A binder for this site on a Cof-type HAD-IIB family hydrolase from Lactobacillaceae has a mixed surface to satisfy. Leucine, valine and proline side chains lie among polar residues, charges and exposed backbone groups, so the problem is to cover the greasy parts without leaving buried polar atoms unpaired.

Target sequence: MADKINSLVFFDLDGTLLSSNSTVLPEVSAAVRSLKANGNIPIVCTGRAAFEVREIMAECEIDSLIATNGQYVEFNGQVKFNRTIPSLLCHQVLTYANSRDDIIGFYNYDQIAISEDQPLSRHFYQNIASSFPQVAPDFYQTNPVNQILVIAHCADQQYSDHFPELNFMITGPNSIDTVLKGNSKGKGISDLIKSEDLHVPTYAFGDGNNDLSMFEAVDYGIAMGNGNDAIKNSATYVTDTNDKLGIIKGLQKYNLI

Starting minibinder, 63 residues: MILYRKFDDGDWIELSVYNADPEDGVYFANIYEYEDGVLYESYYRFESKEELEEFIEEFLEEH

This is the structural model for those sequences.
């Protein structure tokens, strides 16, 4: 049976598809599941790693994913891109982080390892309500790394200054998501569209600074009501908050449900 | 698998190879070349292990 694609709908997770309780509201998951019946293909687009989002994808019946800020891409259940950070560069970043007493997380599509078990890393994973990862500072020597997490005492610009080959995205006072230079959620979107040779309307929902690149890559950027001023100023439409069914209202605005 | 070679001038080259989905039989090879402070990236996708092994052999002969 041939399935026609009428549009692509990209969803950021935290602060967007996820409520403030980090769950998908039942009404939202039902609306997202109905998208495919009309040929509107939902795609998760996130800074999280692929293994971290499988339950959310299953609940919403989403089979396509742009993970680790564009480094890892699946479409219709198939891996399309799996971009890594070179092991030699991982080593250099780890060495620099050690000189600052910062901690490194190595993330790939399947797992995570961190460089040290210290109060800084313990507090980080407790604060995001996540199980504490394995400690393996040499993980990158035998395993692919899609994204580096810098767990820093002070997230600043010094990493960017030292590593022009990488894109360091400050995500909090103690956290920096790190991918290859030039990669972003938006680059992941553009690469997916090009690789699939798709010529359909595109929509993206987002709330924060790492979603600005998504809005540059799609036809219609839809900012969540809880988003910052930068994302709202870049949007074609500002919907309600993640907790007040903003996803549903945005989808209805564009007749996608 | 990760293979690399460092040069005396600080340049290097790296090949990383992985199978993200063994049931699909899809393989990826990424080549990174660091030359004069610039990182160059090449991405390859293969539909069989045999194609991947041939690619690796050619890479080793060239580098």
């Amino acid at each position: 049976m041939a399935d026609k694609i009428n549009s692509l709908v990209f969803f950021d997770l935290d602060g967007t598809l996820l409520s403030s309780n980090s769950t998908v509201l039942p009404e939202v998951s039902a609306a997202v599941r109905s998208l495919k019946a009309n040929g509107n293909i939902p795609i998760v687009c996130t800074g999280r790693a692929a293994f971290e989002v499988r339950e959310i994808m299953a609940e919403c019946e989403i089979d396509s994913l742009i993970a680790t800020n564009g480094q890892y891409v699946e479409f219709n259940g198939q891996v399309k891109f799996n971009r890594t950070i070179p092991s030699l560069l991982c080593h250099q970043v780890l060495t620099y982080a050690n000189s600052r007493d910062d901690i490194i997380g190595f993330y790939n599509y399947d797992q995570i390892a961190i460089s040290e078990d210290q109060p800084l890393s313990r507090h980080f994973y407790q604060n995001i309500a996540s199980s504490f990862p394995q400690v393996a500072p040499d993980f990158y020597q035998t395993n692919p790394v899609n994204q580096i997490l810098v767990i820093a005492h002070c997230a600043d610009q010094q990493y960017s200054d030292h590593f022009p080959e990488l894109n360091f995205m400050i995500t909090g006072p103690n956290s920096i998501d790190t991918v290859l230079k030039g990669n972003s959620k938006g680059k992941g979107i553009s690469d997916l569209i090009k690789s699939e040779d798709l010529h359909v309307p595109t929509y993206a929902f987002g709330d924060g600074n790492n979603d600005l690149s998504m809005f540059e890559a799609v036809d219609y950027g839809i900012a969540m009501g809880n988003g910052n001023d930068a994302i709202k100023n870049s949007a074609t439409y500002v919907t309600d908050t993640n907790d007040k069914l903003g996803i549903i209202k945005g989808l209805q605005k564009y007749n996608l449900i | 698998m990760i293979l690399y070679r460092k040069f005396d001038d600080g340049d290097w080259i790296e090949l990383s190879v992985y199978n993200a989905d063994p049931e699909d039989g899809v393989y990826f090879a990424n080549i990174y070349e660091y030359e004069d402070g610039v990182l160059y990236e090449s991405y390859y996708r293969f539909e069989s292990k045999e194609e991947l092994e041939e690619f690796i052999e050619e890479f080793l002969e060239e580098h």

All structures and binding outcomes here are predicted rather than measured. Each variant is compared with its parent, the best design up to that point.

## Variant 1: R45F

For R45F, the predicted verdict is an impaired binder. Binder Arg45, on strand 4, sits near the like charge of target Lys80. Phenylalanine removes that repulsion, but the variant cannot be placed reliably on the target, so no new contacts explain the loss.

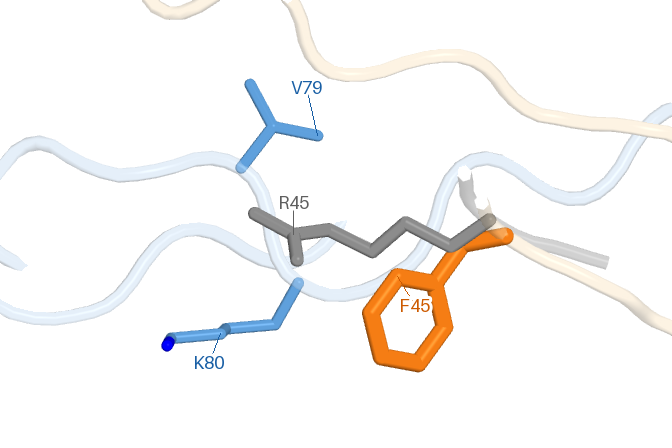
R45F near target Val79 and Lys80, with the old side chain gray, the new one orange and target residues blue. Each close-up shows one of several predicted models, with close polar atoms joined by dashes; the text goes by what most predictions agree on, which may be fewer bonds.

## Variant 2: E14D

Modelling suggests that E14D hinders recognition of the target. Binder Glu14, on strand 2, lies against target Pro86 and hydrogen-bonds to the Ser87 side chain and the backbone of Ser87 and Leu88. The variant has no dependable binding mode; aspartate keeps the charge but probably lacks the reach.

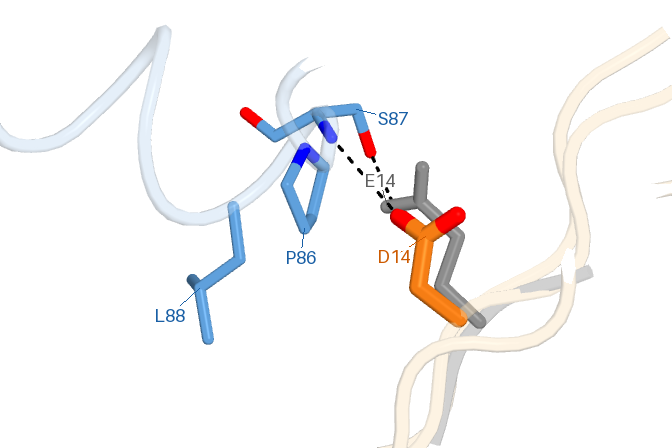
E14D beside target Pro86, Ser87 and Leu88.

## Variant 3: E14H

The E14H variant is predicted to bind far less strongly than the parent, and its placement is again uncertain. Target Ser87 and Leu88 begin a helix, where free backbone NH groups welcome a carboxylate. Histidine gives up both glutamate's shape and its charge, which may be why it fares worse than aspartate.

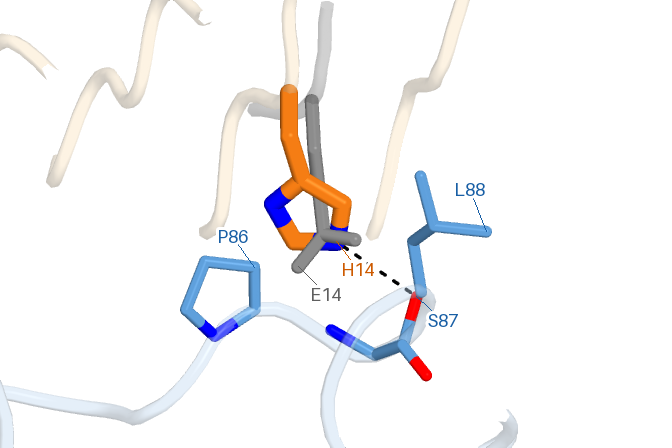
E14H beside target Pro86, Ser87 and Leu88.

## Variant 4: Y4R and N30D

Y4R with N30D is likely to be highly detrimental to binding. In the parent, Tyr4 on strand 1 covers target Leu88, while Asn30 on strand 3 hydrogen-bonds to target Thr84 and the Asn82 backbone. No reliable complex emerges. Aspartate cannot donate hydrogen bonds as asparagine does, but either change could be responsible.

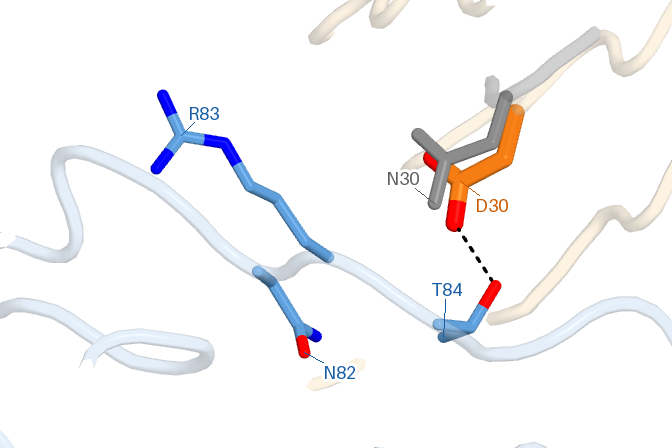
N30D beside target Asn82, Arg83 and Thr84.

## Variant 5: Y18W and A20V

Following Y18W and A20V, the binder is expected to bind more tightly. On strand 2, Trp18 gives up tyrosine's contacts with target Asn82 and Thr84, including a backbone hydrogen bond, and lies along Thr142, Asn143 and Pro144. In the adjoining binder loop, Val20 keeps alanine's contacts with target Val79 and Tyr109 and adds Asn82.

Broader packing plausibly outweighs the lost hydrogen bonds, which include one from binder Asn30, though neither change can be credited alone. Both carry forward.

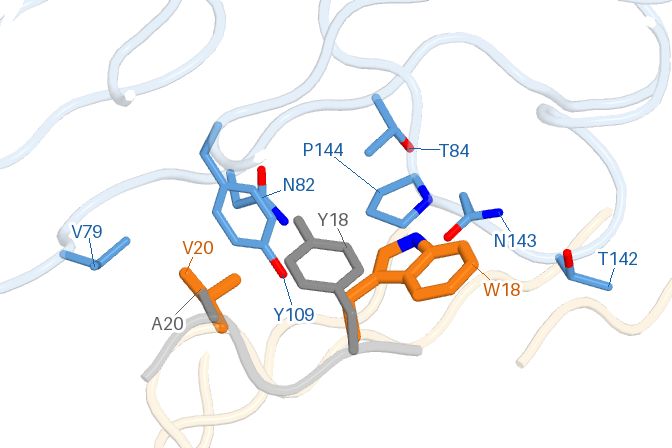
Y18W and A20V among target Val79, Asn82, Tyr109 and Thr142 to Pro144.

## Variant 6: I2T and K6R

With I2T and K6R, the modelled interaction is greatly weakened. On binder strand 1, Ile2 rests against target Ser87 and Gln141, and Lys6 against target Leu88. Their replacements only graze Ser87 and Leu88, respectively, suggesting that the pair loosens this strand's packing.

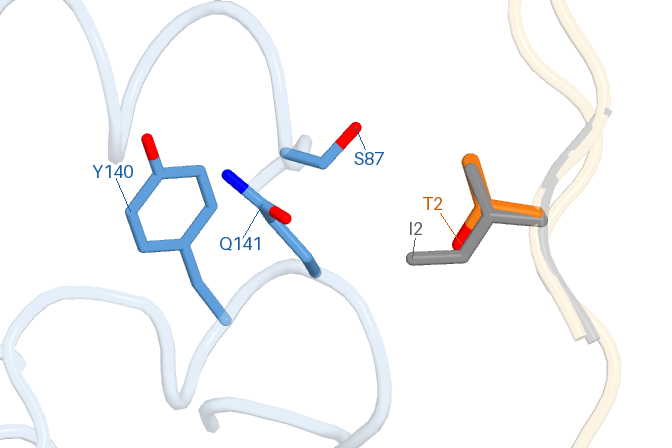
I2T near target Ser87, Tyr140 and Gln141.

## Variant 7: W12Y and V20K

For W12Y with V20K, the prediction is a severely impaired binder, with no trustworthy placement. The parent's Trp12, on strand 2, covers target Pro86, Leu88 and Leu89, while its Val20 meets target Val79, Asn82 and Tyr109. Shrinking the ring, putting a charge into a partly nonpolar contact, or both could account for the loss.

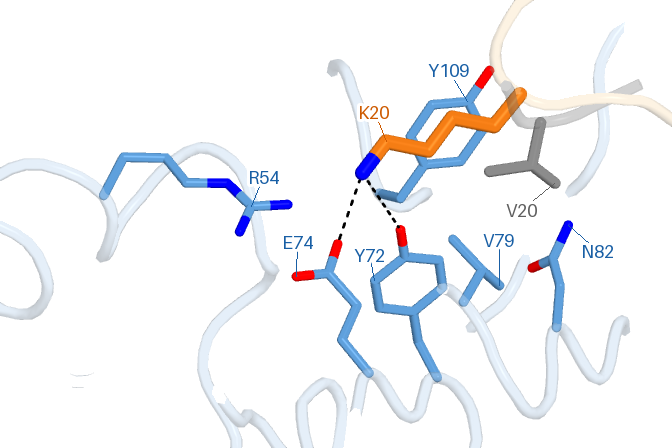
V20K near target Val79, Asn82 and Tyr109.

## Variant 8: W12V and N19V

Modelling suggests that W12V with N19V hinders recognition. Binder Val12 reaches only Leu88 of tryptophan's target partners, and loop position 19 merely brushes target Tyr109 either way. Binder Lys6 also loses Leu88, although binder Tyr34 picks up target Leu89. The missing indole is the likelier cause, but it is not isolated.

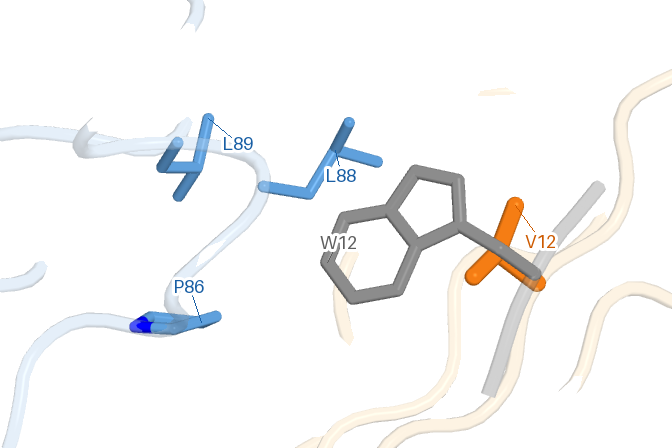
W12V beside target Pro86, Leu88 and Leu89.

## Variant 9: N30Y

The N30Y variant is predicted to bind less strongly than the parent. Here binder Asn30 only skims target Asn82 through Thr84, whereas tyrosine presses against Asn82 and Arg83 and hydrogen-bonds to their backbone. The contacts look richer and do not explain the result.

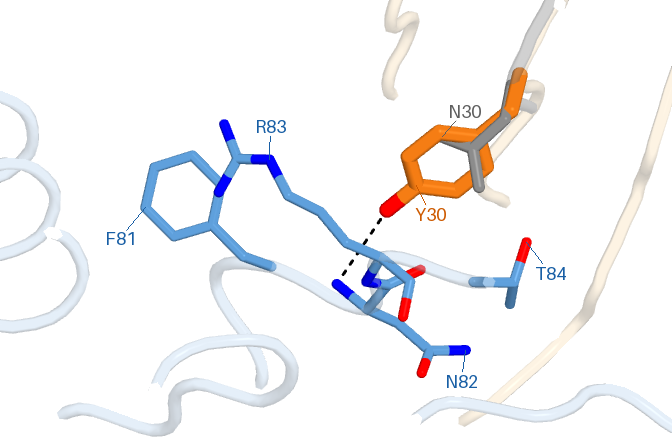
N30Y along target Phe81 to Thr84.

## Variant 10: Y32H

Y32H is likely beneficial for binding, and it carries forward. On strand 3, histidine keeps tyrosine's contact with target Pro86 and its hydrogen bond to the Thr84 backbone, dropping the one to the Thr84 side chain. Binder Asn30 regains its bond to the target Asn82 backbone, so the smaller ring may let this strand settle better.

Strand 1 also rearranges: binder Arg5 and Phe7 now meet target Ser87 and Leu88, respectively. Binder Tyr4 and Lys6 leave Leu88, and binder Glu14 loses its bond to that residue's backbone.

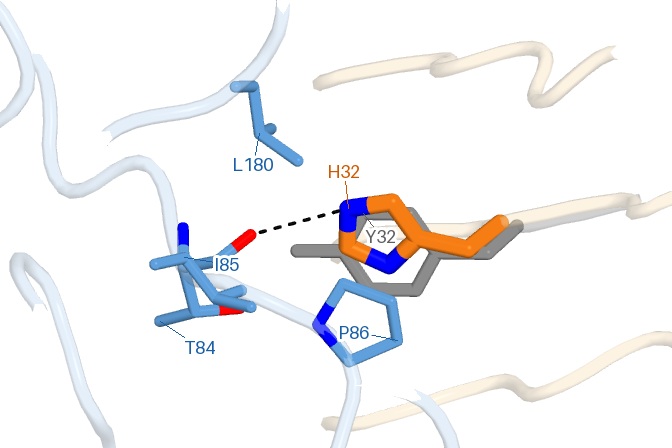
Y32H near target Thr84, Pro86 and Leu180.

## Variant 11: E41D and R45E

Following E41D and R45E, both on strand 4, the binder is expected to bind less tightly. Position 41 touches target Leu180 either way. In this parent, Arg45 lies against target Lys80 and hydrogen-bonds to the Val79 backbone; glutamate loses both contacts, and binder Phe28 loses Lys80 too. Arginine's reach and hydrogen bonding may matter more than its unfavorable charge, consistent with R45F.

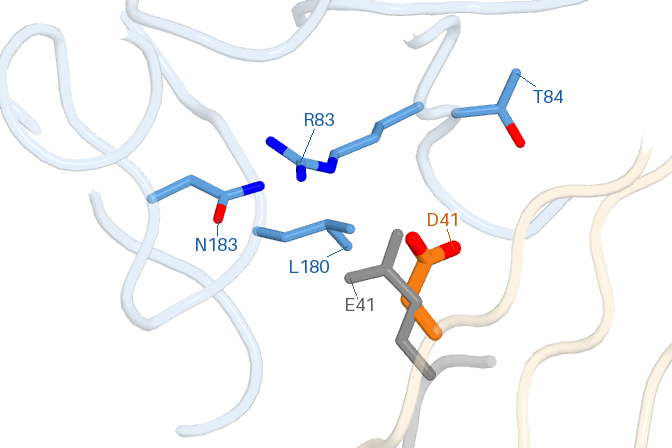
E41D near target Arg83, Leu180 and Asn183.

## Variant 12: H32Q

In the H32Q variant, the computed interaction is weakened. Glutamine preserves histidine's contacts with target Thr84 and Pro86, but binder Asn30 loses its bond to target Asn82, and binder Tyr43 leaves target Phe81. A compact ring may support the neighboring contacts better than a flexible chain does.

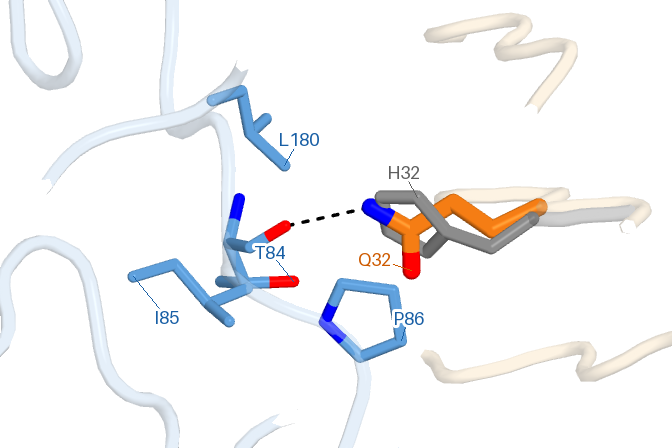
H32Q near target Thr84, Pro86 and Leu180.

## Variant 13: F7Y

For F7Y, the predicted verdict is an equivalent binder, so the parent stays. Either ring on strand 1 rests against target Leu88, and the added hydroxyl finds no evident partner.

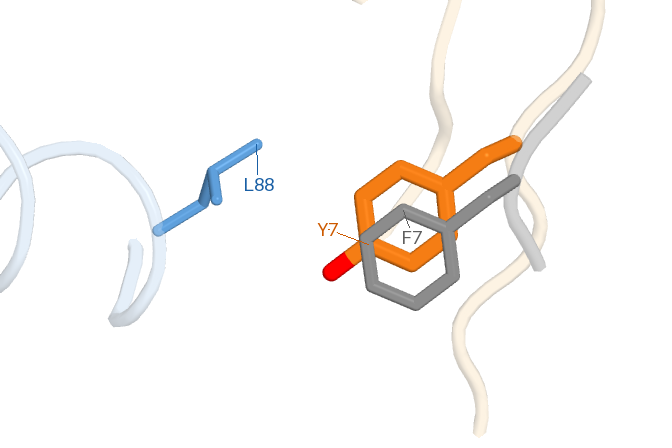
F7Y beside target Leu88.

## Variant 14: Y4Q and K6L

Modelling suggests that Y4Q with K6L enhances recognition. Neither parent residue holds a lasting target contact, but Gln4 and Leu6 both settle against target Leu88 as binder Arg5 and Phe7 disengage. Binder Glu14 trades its bond to the target Ser87 side chain for one to the Leu88 backbone, and binder Asn30 gains one to the target Thr84 backbone.

Leucine against leucine is a natural hydrophobic match, though the changes are tested only together. Both carry forward.

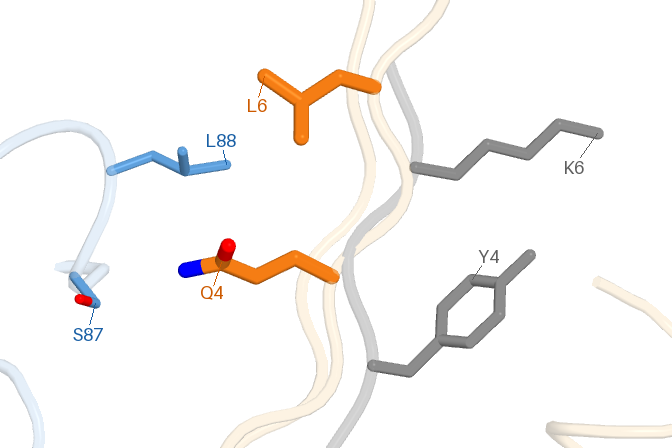
Y4Q and K6L near target Ser87 and Leu88, with the old binder laid onto the new pose.

## Variant 15: E41S

The E41S variant is predicted to bind more strongly and becomes the parent. Binder Glu41 only brushes target Leu180 and Lys181, and serine makes no persistent contact. However, binder His32 and Tyr43 now close onto Leu180, so trimming the side chain may make room for its neighbors.

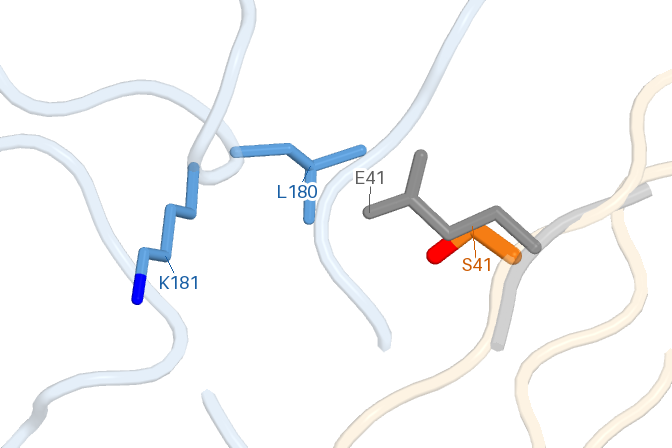
E41S near target Leu180 and Lys181.

## Variant 16: E53D

E53D is likely neutral for binding and is not kept. Position 53 is on the binder's helix, where neither acid engages the target.

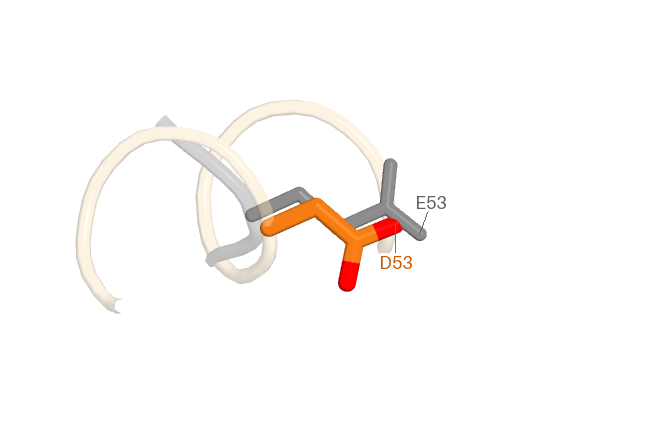
E53D, with no target residue close enough to be drawn.

## Variant 17: S16G

Following S16G, the binder is expected to bind about as tightly as the parent, which stays. Ser16 on strand 2 makes only glancing contact with target Thr84. Glycine loses this while binder Ile2 gains target Gln141, with no clear net effect.

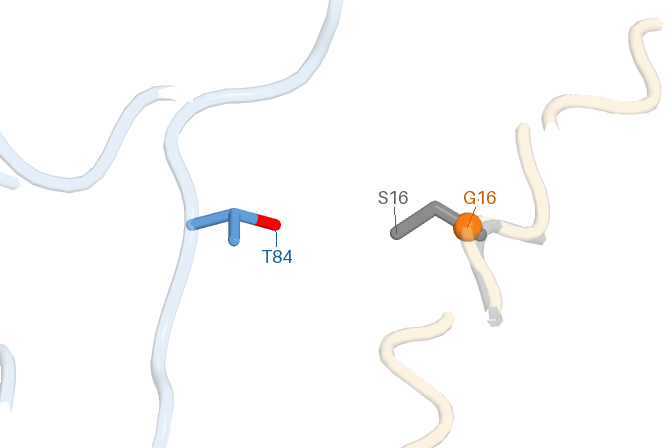
S16G near target Thr84.

## Variant 18: Y43F and I56V

With Y43F and I56V, the modelled interaction is preserved, and neither change is kept. On strand 4, phenylalanine meets target Arg83 and Leu180 just as tyrosine does, suggesting that the hydroxyl is dispensable. Position 56, on the binder's helix, stays off the interface.

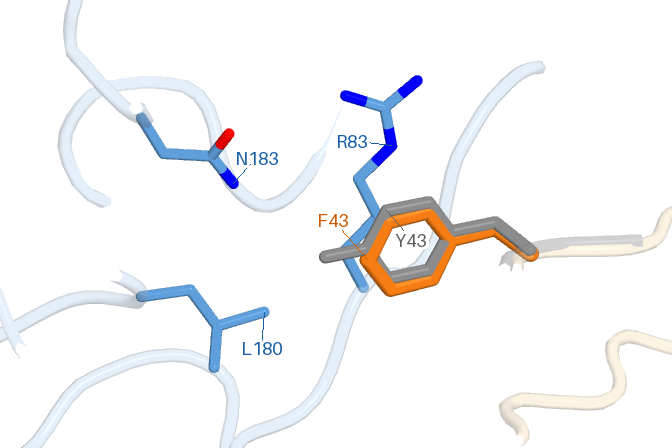
Y43F near target Arg83, Leu180 and Asn183.

## What the predictions favor

The best design is variant 15, carrying Y4Q, K6L, Y18W, A20V, Y32H and E41S. It is predicted to bind far better than the starting design, with a confidently modelled interface.

Final sequence: MILQRLFDDGDWIELSVWNVDPEDGVYFANIHEYEDGVLYSSYYRFESKEELEEFIEEFLEEH

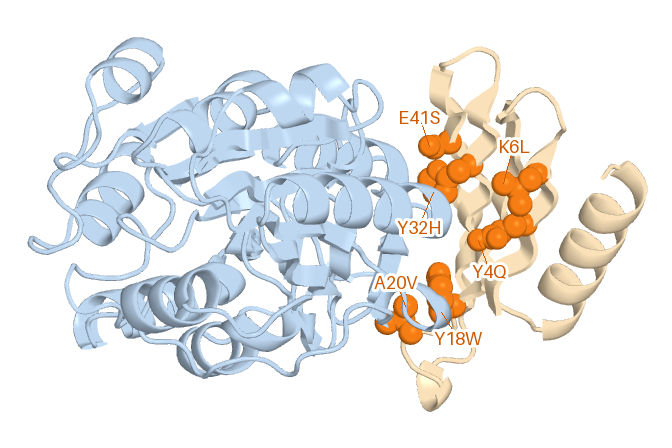
The final complex, with the target pale blue, the binder pale orange and side chains that differ from the start as orange spheres.

The predictions favor a binder that pairs with the target's exposed backbone. Binder Glu14 caps the target helix at Ser87 and Leu88, binder Asn30 and His32 bond along target Asn82 to Thr84, and binder Arg45 reaches target Val79 despite the nearby Lys80.

Around those bonds, they favor nonpolar cover. Binder Trp12 spans target Pro86, Leu88 and Leu89, helped at Leu88 by binder Leu6 and Gln4, while binder Ile2 meets target Ser87. A large aromatic at binder position 18 and a small hydrophobe at 20 together suit the target surfaces around Pro144 and Val79. Binder Phe28 covers target Val79 to Asn82, and an aromatic at binder position 43, with a small serine at 41, suits target Leu180.

The clearest things to avoid are shortening or neutralizing binder Glu14, placing tyrosine at 30 or glutamine at 32, and replacing Arg45 on charge grounds alone. Paired changes also argue, less directly, against shrinking Trp12, making position 2 polar, or putting a charge at 20 or 30.